Side chains at the interface of a minibinder and a YjgF-like protein

A phenylalanine sits at the end of a proline-rich stretch of loop in our target, a YjgF-like protein from leotiomyceta. That loop and its neighbours form the site for a helical minibinder of 70 residues.

Target sequence: MASRTAVVTPNAPPPAPFMSQAIISNGLVFCSGSLGLDPTTGKFVEGDVSDRATQALKNLDVILEAAGTGLAKAVKINIFLSDMDHLAKVNEAYVKFFTSDPKPARTCVAAAALPLGAELEIECVAALN

Starting binder: GKKMLTEEELIKLFEKYAEEFEKKEDKSLEEFQKIFKKFYEKYEDRMDSDIFNLFLELYIEYWREFKVNK

The predicted pose of the binder on its target:
Amino acid sequence: MASRTAVVTPNAPPPAPFMSQAIISNGLVFCSGSLGLDPTTGKFVEGDVSDRATQALKNLDVILEAAGTGLAKAVKINIFLSDMDHLAKVNEAYVKFFTSDPKPARTCVAAAALPLGAELEIECVAALN
Amino acid sequence: GKKMLTEEELIKLFEKYAEEFEKKEDKSLEEFQKIFKKFYEKYEDRMDSDIFNLFLELYIEYWREFKVNK
Repeated sequence: MASRTAVVTPNAPPPAPFMSQAIISNGLVFCSGSLGLDPTTGKFVEGDVSDRATQALKNLDVILEAAGTGLAKAVKINIFLSDMDHLAKVNEAYVKFFTSDPKPARTCVAAAALPLGAELEIECVAALN
Repeated sequence: GKKMLTEEELIKLFEKYAEEFEKKEDKSLEEFQKIFKKFYEKYEDRMDSDIFNLFLELYIEYWREFKVNK
């Protein structure tokens, strides 16, 4: 019943060959996880984990903008950390992106490992309109 | 058993598939993904986690260099 449309933008890191940057379905945008890669260099941004969290959220916002929406319309954020000790620094960056109400629903957990040895991975679902 | 790829073998195979992409008229991300999806499907069971991460690094870096320089 529901159609699925892939979102493609050159302004965020390329998706792995077996996935999409995001999928639009039923008025929602489902984004793949972002690791804090600089889309212009393909490498993790320099700095501390708060800088990588900032970049991960920027990359999600760029993908959402290509879909016609943005992080202001996020309904769910999932955060995966390599270590829960990163949480305070991730929250430092996070709160700067979600200043309007209602705030998105959120889950944060630690994972055994993340792709590319990343410290964090952030995925989101946003309303299309 | 399956013989796991070394870093050296992965880089050589990656360069071979990168050459295939360079020969295509269509330089879209879709064509790039198509070529490297074939790579991944052929070799995924010979990649441990370190080799998989190297594949992703090369894939991301190559695409970025291609878009910046071409």

Every structure and every effect on binding here is computed by a prediction model, not measured. Each step mutates the parent, meaning the best design so far, and its mutations carry forward only if it comes out ahead.

Problem. Step 1 makes F55A and E57M in the binder's helix 3, where F55 rests on target P17 and E57 grazes target L116. What happens?

Solution. The pair is predicted to be harmful, and the model cannot place the binder reliably. Losing the ring against the proline is a plausible cause, though the two mutations are not separated.

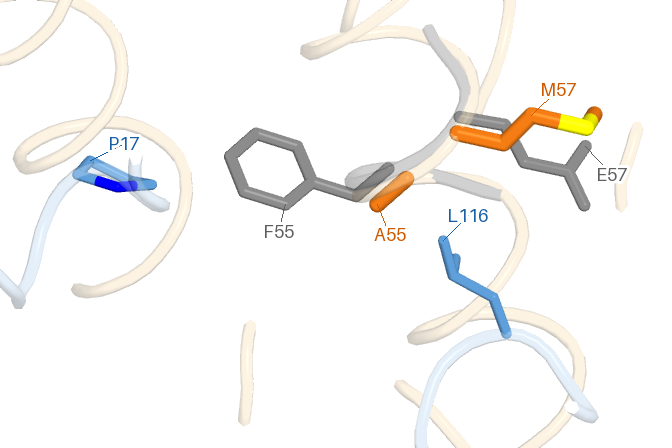
F55A and E57M beside target P17 and L116, with old side chains gray, new ones orange and target residues blue. Dashes in these pictures mark polar contacts in a single prediction; only those that persist from model to model count as bonds in the text.

Problem. In helix 2, binder K37 only brushes target P17. How does K37L fare?

Solution. Predicted affinity increases, and K37L joins the parent. The leucine lies against target P17 and F18, whose nonpolar rings probably suit it better than a charged lysine. Meanwhile binder I60 reaches the target's own L37, and binder F36 leaves P17.

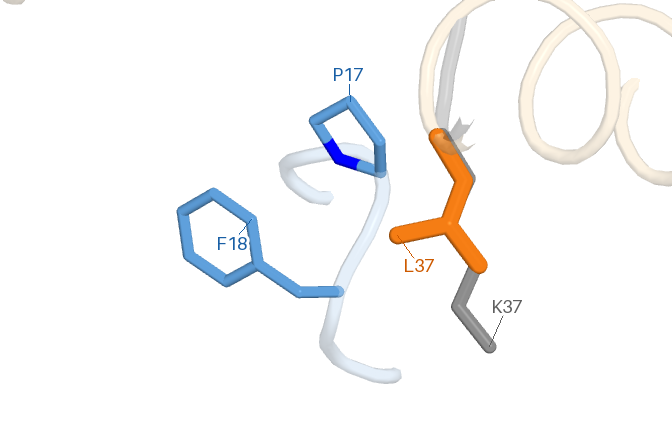
K37L with target P17 and F18.

Problem. Neither binder F14 in helix 1 nor K67 in helix 3 keeps steady contact with the target. What do F14V and K67N do together?

Solution. They come out ahead in the prediction, and both are kept. N67 just reaches target P10, binder F36 returns to target P17, and binder I60 leaves target L37. These small shifts do not explain the gain.

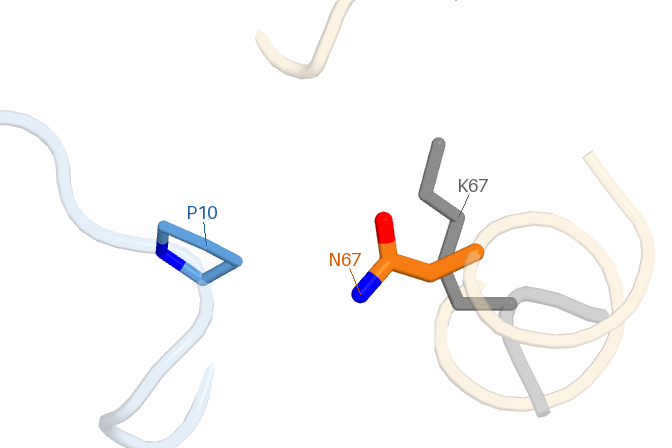
K67N with target P10.

Problem. In helix 3, binder N53 lies against target L116 and hydrogen-bonds to its backbone, while R64 rests on target T40 and T41. What should we expect of N53L with R64H?

Solution. Predicted affinity decreases sharply. H64 adds hydrogen bonds to the backbone of target P39 and G42, and contacts appear elsewhere, but L53 loses its bond and scarcely meets L116. That lost polar anchor may outweigh the additions, although either mutation could be responsible.

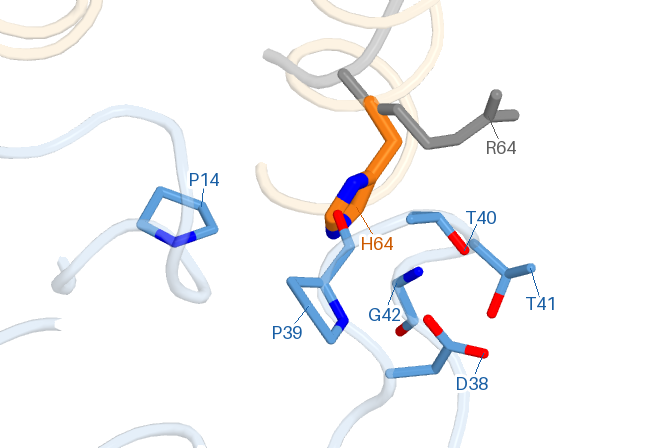
R64H with target P39, T40, T41 and G42.

Problem. Binder Y59, in helix 3, covers target P15, A16 and P17 and hydrogen-bonds to the P15 backbone. What follows from Y59I?

Solution. This is predicted to weaken binding greatly, and no dependable complex emerges. Isoleucine has neither the broad ring nor the hydroxyl, so it probably gives up both the packing and the bond.

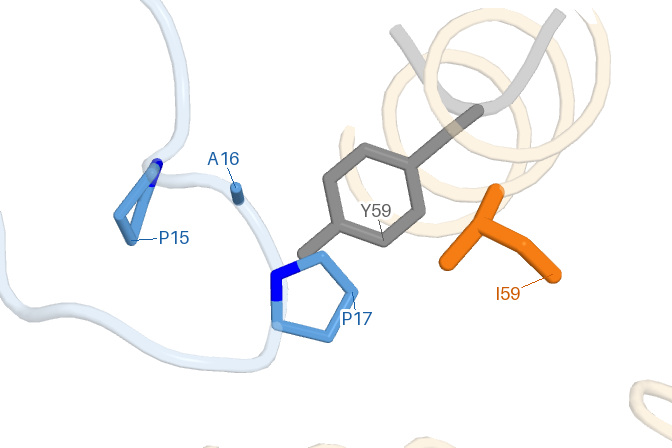
Y59I with target P15, A16 and P17.

Problem. Binder Q33, in helix 2, touches target P17 and hydrogen-bonds to the backbone of A16 and M19. Binder E61, in helix 3, forms a salt bridge with target K43. What about Q33G with E61R?

Solution. The variant comes out behind in the prediction. G33 only skims P17, and R61 finds no lasting partner. Both could matter, since glycine has no amide side chain to offer and arginine carries the same charge as lysine.

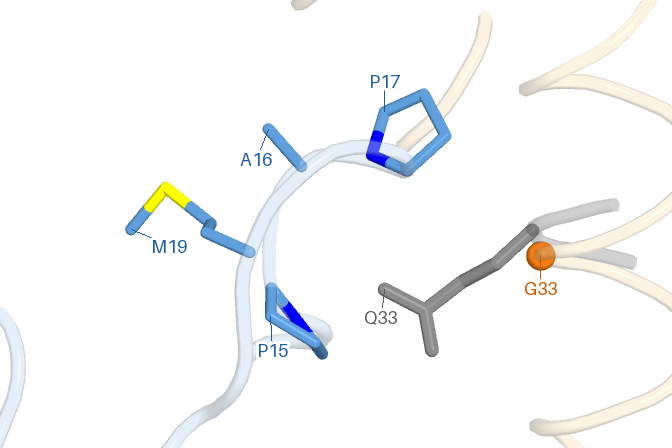
Q33G with target A16, P17 and M19.

Problem. Step 7 pairs F36I, where helix 2 leans on target P17, with E61D, at the salt bridge to target K43. Which way does it go?

Solution. By the model, this design is less likely to bind. Yet both interactions survive, and binder R64 gains a hydrogen bond to the backbone of target T40, so the contacts leave the decline unexplained.

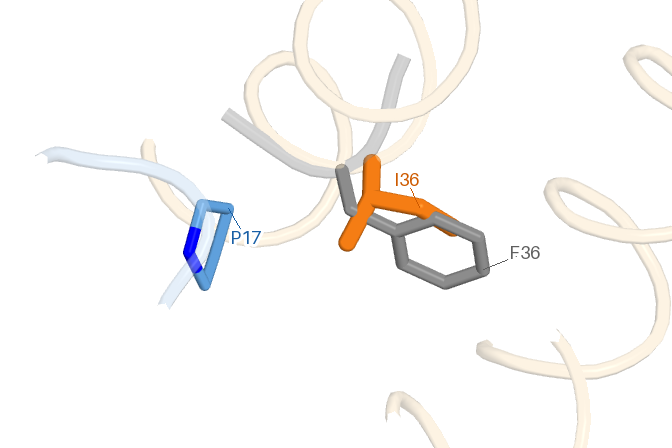
F36I with target P17.

Problem. Binder L29, in helix 2, sits against target P15. What does L29P do?

Solution. It is predicted to be harmless but no better, so the parent stands. P29 meets target V8 instead, while binder W63 picks up target P15 and binder N69 reaches target P10. The gains and the loss may simply cancel.

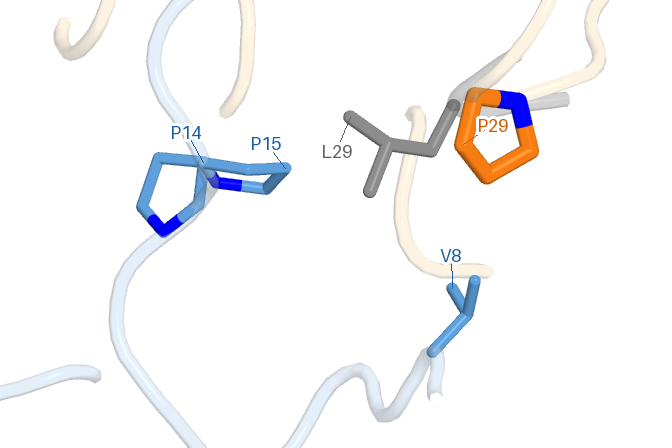
L29P with target V8, P14 and P15.

Problem. Return to binder F55, whose ring meets target P17. How does F55L fare alone?

Solution. It comes out far behind in the prediction. L55 makes no steady contact with the target, and binder L37 also loses P17. Being hydrophobic is apparently not enough here: prolines stack well on aromatic faces, and leucine lacks both that face and the reach.

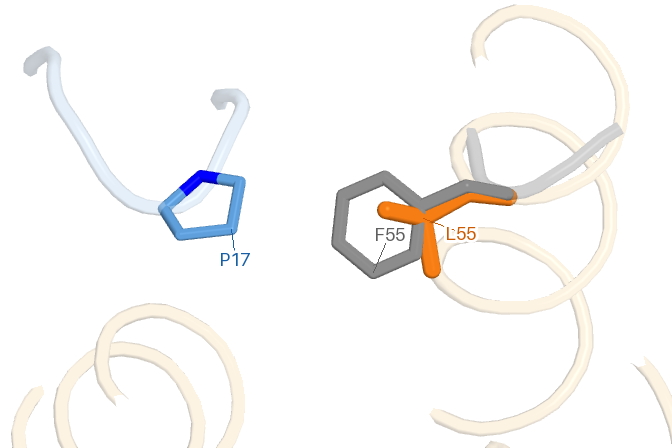
F55L with target P17.

Problem. Now take N53V with F55D, changing the binder residues that bond to target L116 and rest on target P17. What is the result?

Solution. The combination is predicted to be very harmful, and the binder has no clear placement. Valine's side chain cannot hydrogen-bond, and aspartate puts a charge where a ring met the proline. Either could account for it.

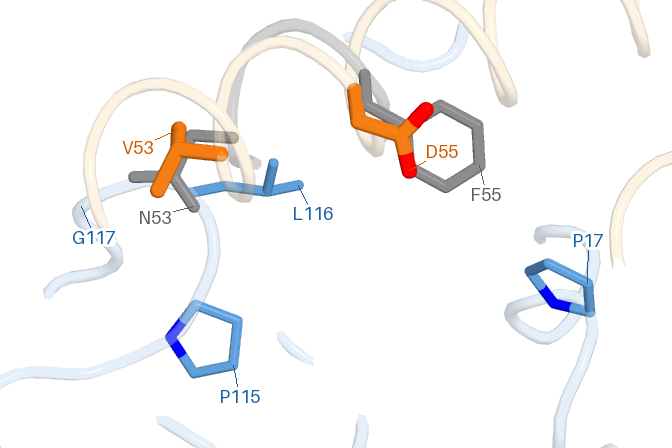
N53V and F55D with target P17, P115, L116 and G117.

Problem. Step 11 combines L29P, at the contact with target P15, and N53D, at the hydrogen bond to target L116. Where does this land?

Solution. Predicted affinity is about unchanged, and neither mutation is adopted here. P29 again shifts to target V8, while D53 keeps both the packing and the backbone bond at L116. Aspartate, close to asparagine in shape and able to accept a hydrogen bond, seems an even substitute.

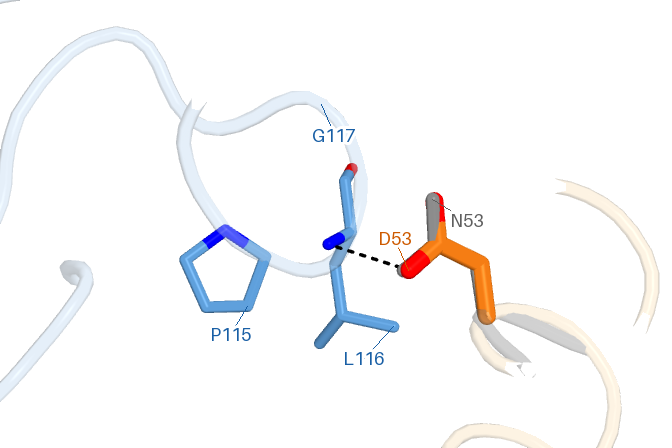
N53D with target P115, L116 and G117.

Problem. Binder F36 lies on target P17, and binder E57 lightly touches target L116. What comes of F36R with E57Q?

Solution. The model finds this variant much less likely to bind and settles on no trustworthy arrangement. A charged arginine among the nonpolar groups around P17 is the likelier cause, though E57Q is not ruled out.

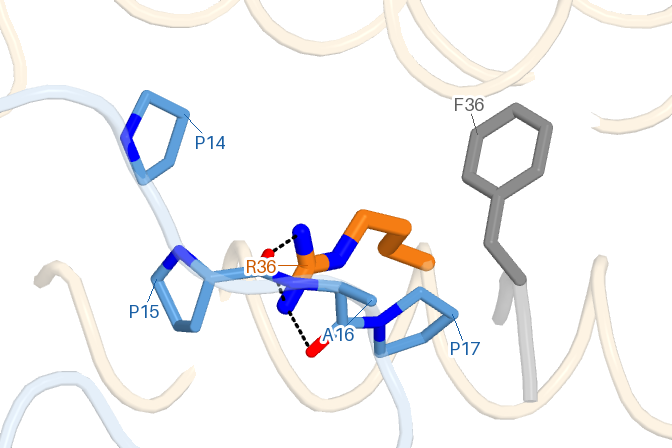
F36R with target P14, P15, A16 and P17.

Problem. Binder L37 contacts target P17 and F18, and binder I60, in helix 3, contacts target P14 and G42. How do L37I and I60Q perform?

Solution. They are predicted to weaken binding severely, leaving the complex uncertain. Isoleucine branches closer to the backbone and may fit the loop poorly, while glutamine brings a polar group to a largely nonpolar contact. We cannot apportion the effect.

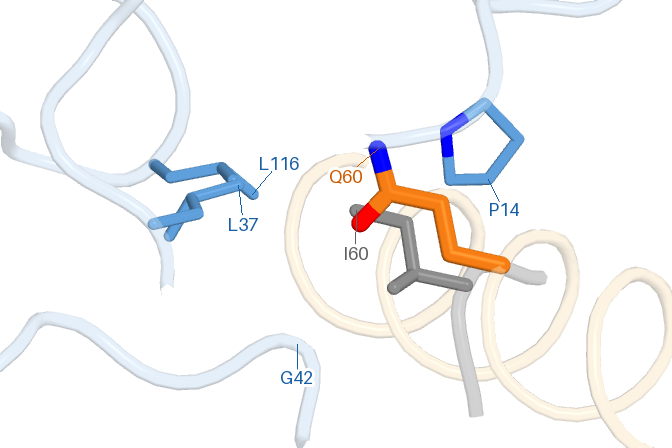
I60Q with the target's P14, L37 and G42.

Problem. Binder Y59 spans target P15 to P17, and W63, one helical turn along, rests on target P14. What happens with Y59I plus W63K?

Solution. There is a large decrease in predicted affinity, with no reliable bound position. Y59I alone already does this, so we learn little about W63K, although it removes another ring from the prolines.

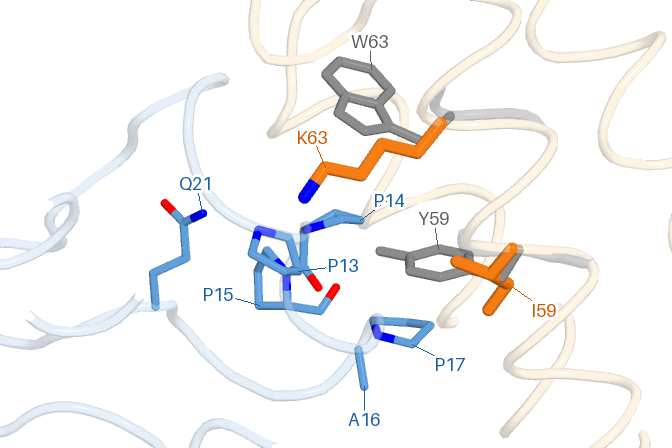
Y59I and W63K, laid onto the parent's pose, with target P14, P15, A16 and P17.

Problem. Binder N67 makes only glancing contact with target P10. What is the effect of N67F?

Solution. The mutation is predicted to be harmful. F67 still only grazes P10. Binder W63 now reaches that proline, but binder L29 loses target P15, and binder Q33 loses its bond to target A16 and its contact with P17. The bulky ring may shift the binder enough to loosen helix 2.

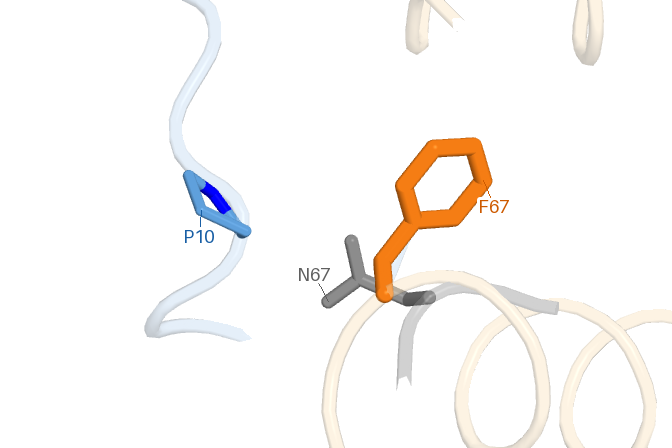
N67F with target P10.

Problem. Consider Q33F with I60W. The glutamine bonds to the backbone of target A16 and M19, and the isoleucine touches target P14 and G42. How does the pair rank?

Solution. In the prediction it falls far behind. F33 meets target P15 but makes neither bond, and W60 lies on the target's P14 and L37. At target L116, binder N53 loses its bond and binder L56 its packing. The missing amide, a tryptophan wedging helix 3 away, or both could be the cause.

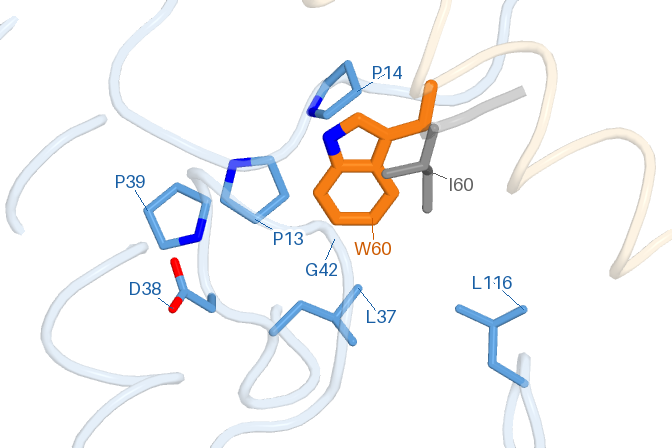
I60W with the target's P14, L37, G42 and L116.

Problem. Step 17 makes N53D, at the bond to target L116, and R64V, at the contact with target T40 and T41. What do you expect?

Solution. The pair is predicted to strengthen binding, and both mutations are kept. D53 preserves the L116 interactions, and V64 nestles against target P39, T40, T41 and G42. In helix 2, binder L29, E30 and Q33 gain contacts with target P14, V8 and P15 respectively. Since N53D looks neutral in step 11, the compact valine probably supplies the gain, though it is never tested alone.

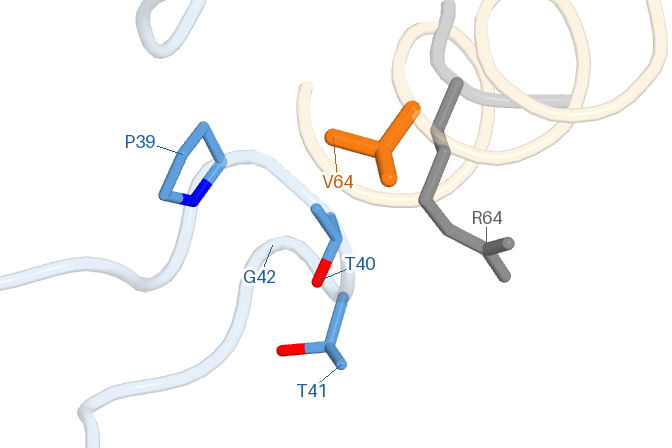
R64V with target P39, T40, T41 and G42.

The best design of the series carries F14V, K37L, N53D, R64V and K67N. It comes out far ahead of the start in the prediction, with a confidently modelled interface.

Final binder: GKKMLTEEELIKLVEKYAEEFEKKEDKSLEEFQKIFLKFYEKYEDRMDSDIFDLFLELYIEYWVEFNVNK

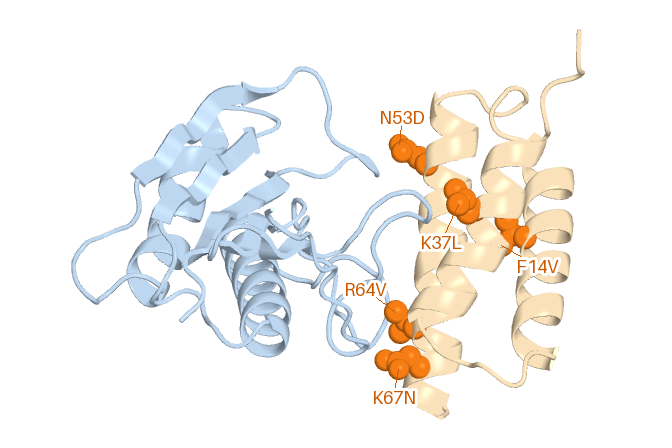
The whole final complex, with the target pale blue, the binder pale orange and side chains that differ from the start as orange spheres.

What, then, does this target want? The predictions favor aromatic and nonpolar side chains around its loop from P14 to F18. The clearest cases are binder F55, Y59 and L37, each tested by a single mutation, with F36, Y40, F52, I60 and W63 completing the surface. They also favor polar partners for the target's backbone: glutamine at binder position 33 for A16 and M19, tyrosine at 59 for P15, and asparagine or aspartate at 53 for L116. Along helix 3, the preferred design has glutamate at 61 facing target K43, valine at 64 against target P39 to G42, and asparagine at 67 near target P10.

The predictions argue against replacing the rings at binder positions 55 and 59 with aliphatic side chains, and against phenylalanine at 67. Less certainly, because the evidence comes from paired mutations, they disfavor charges beside the target's prolines, nonpolar residues at 53, loss of the amide at 33, and polar or oversized residues at 60.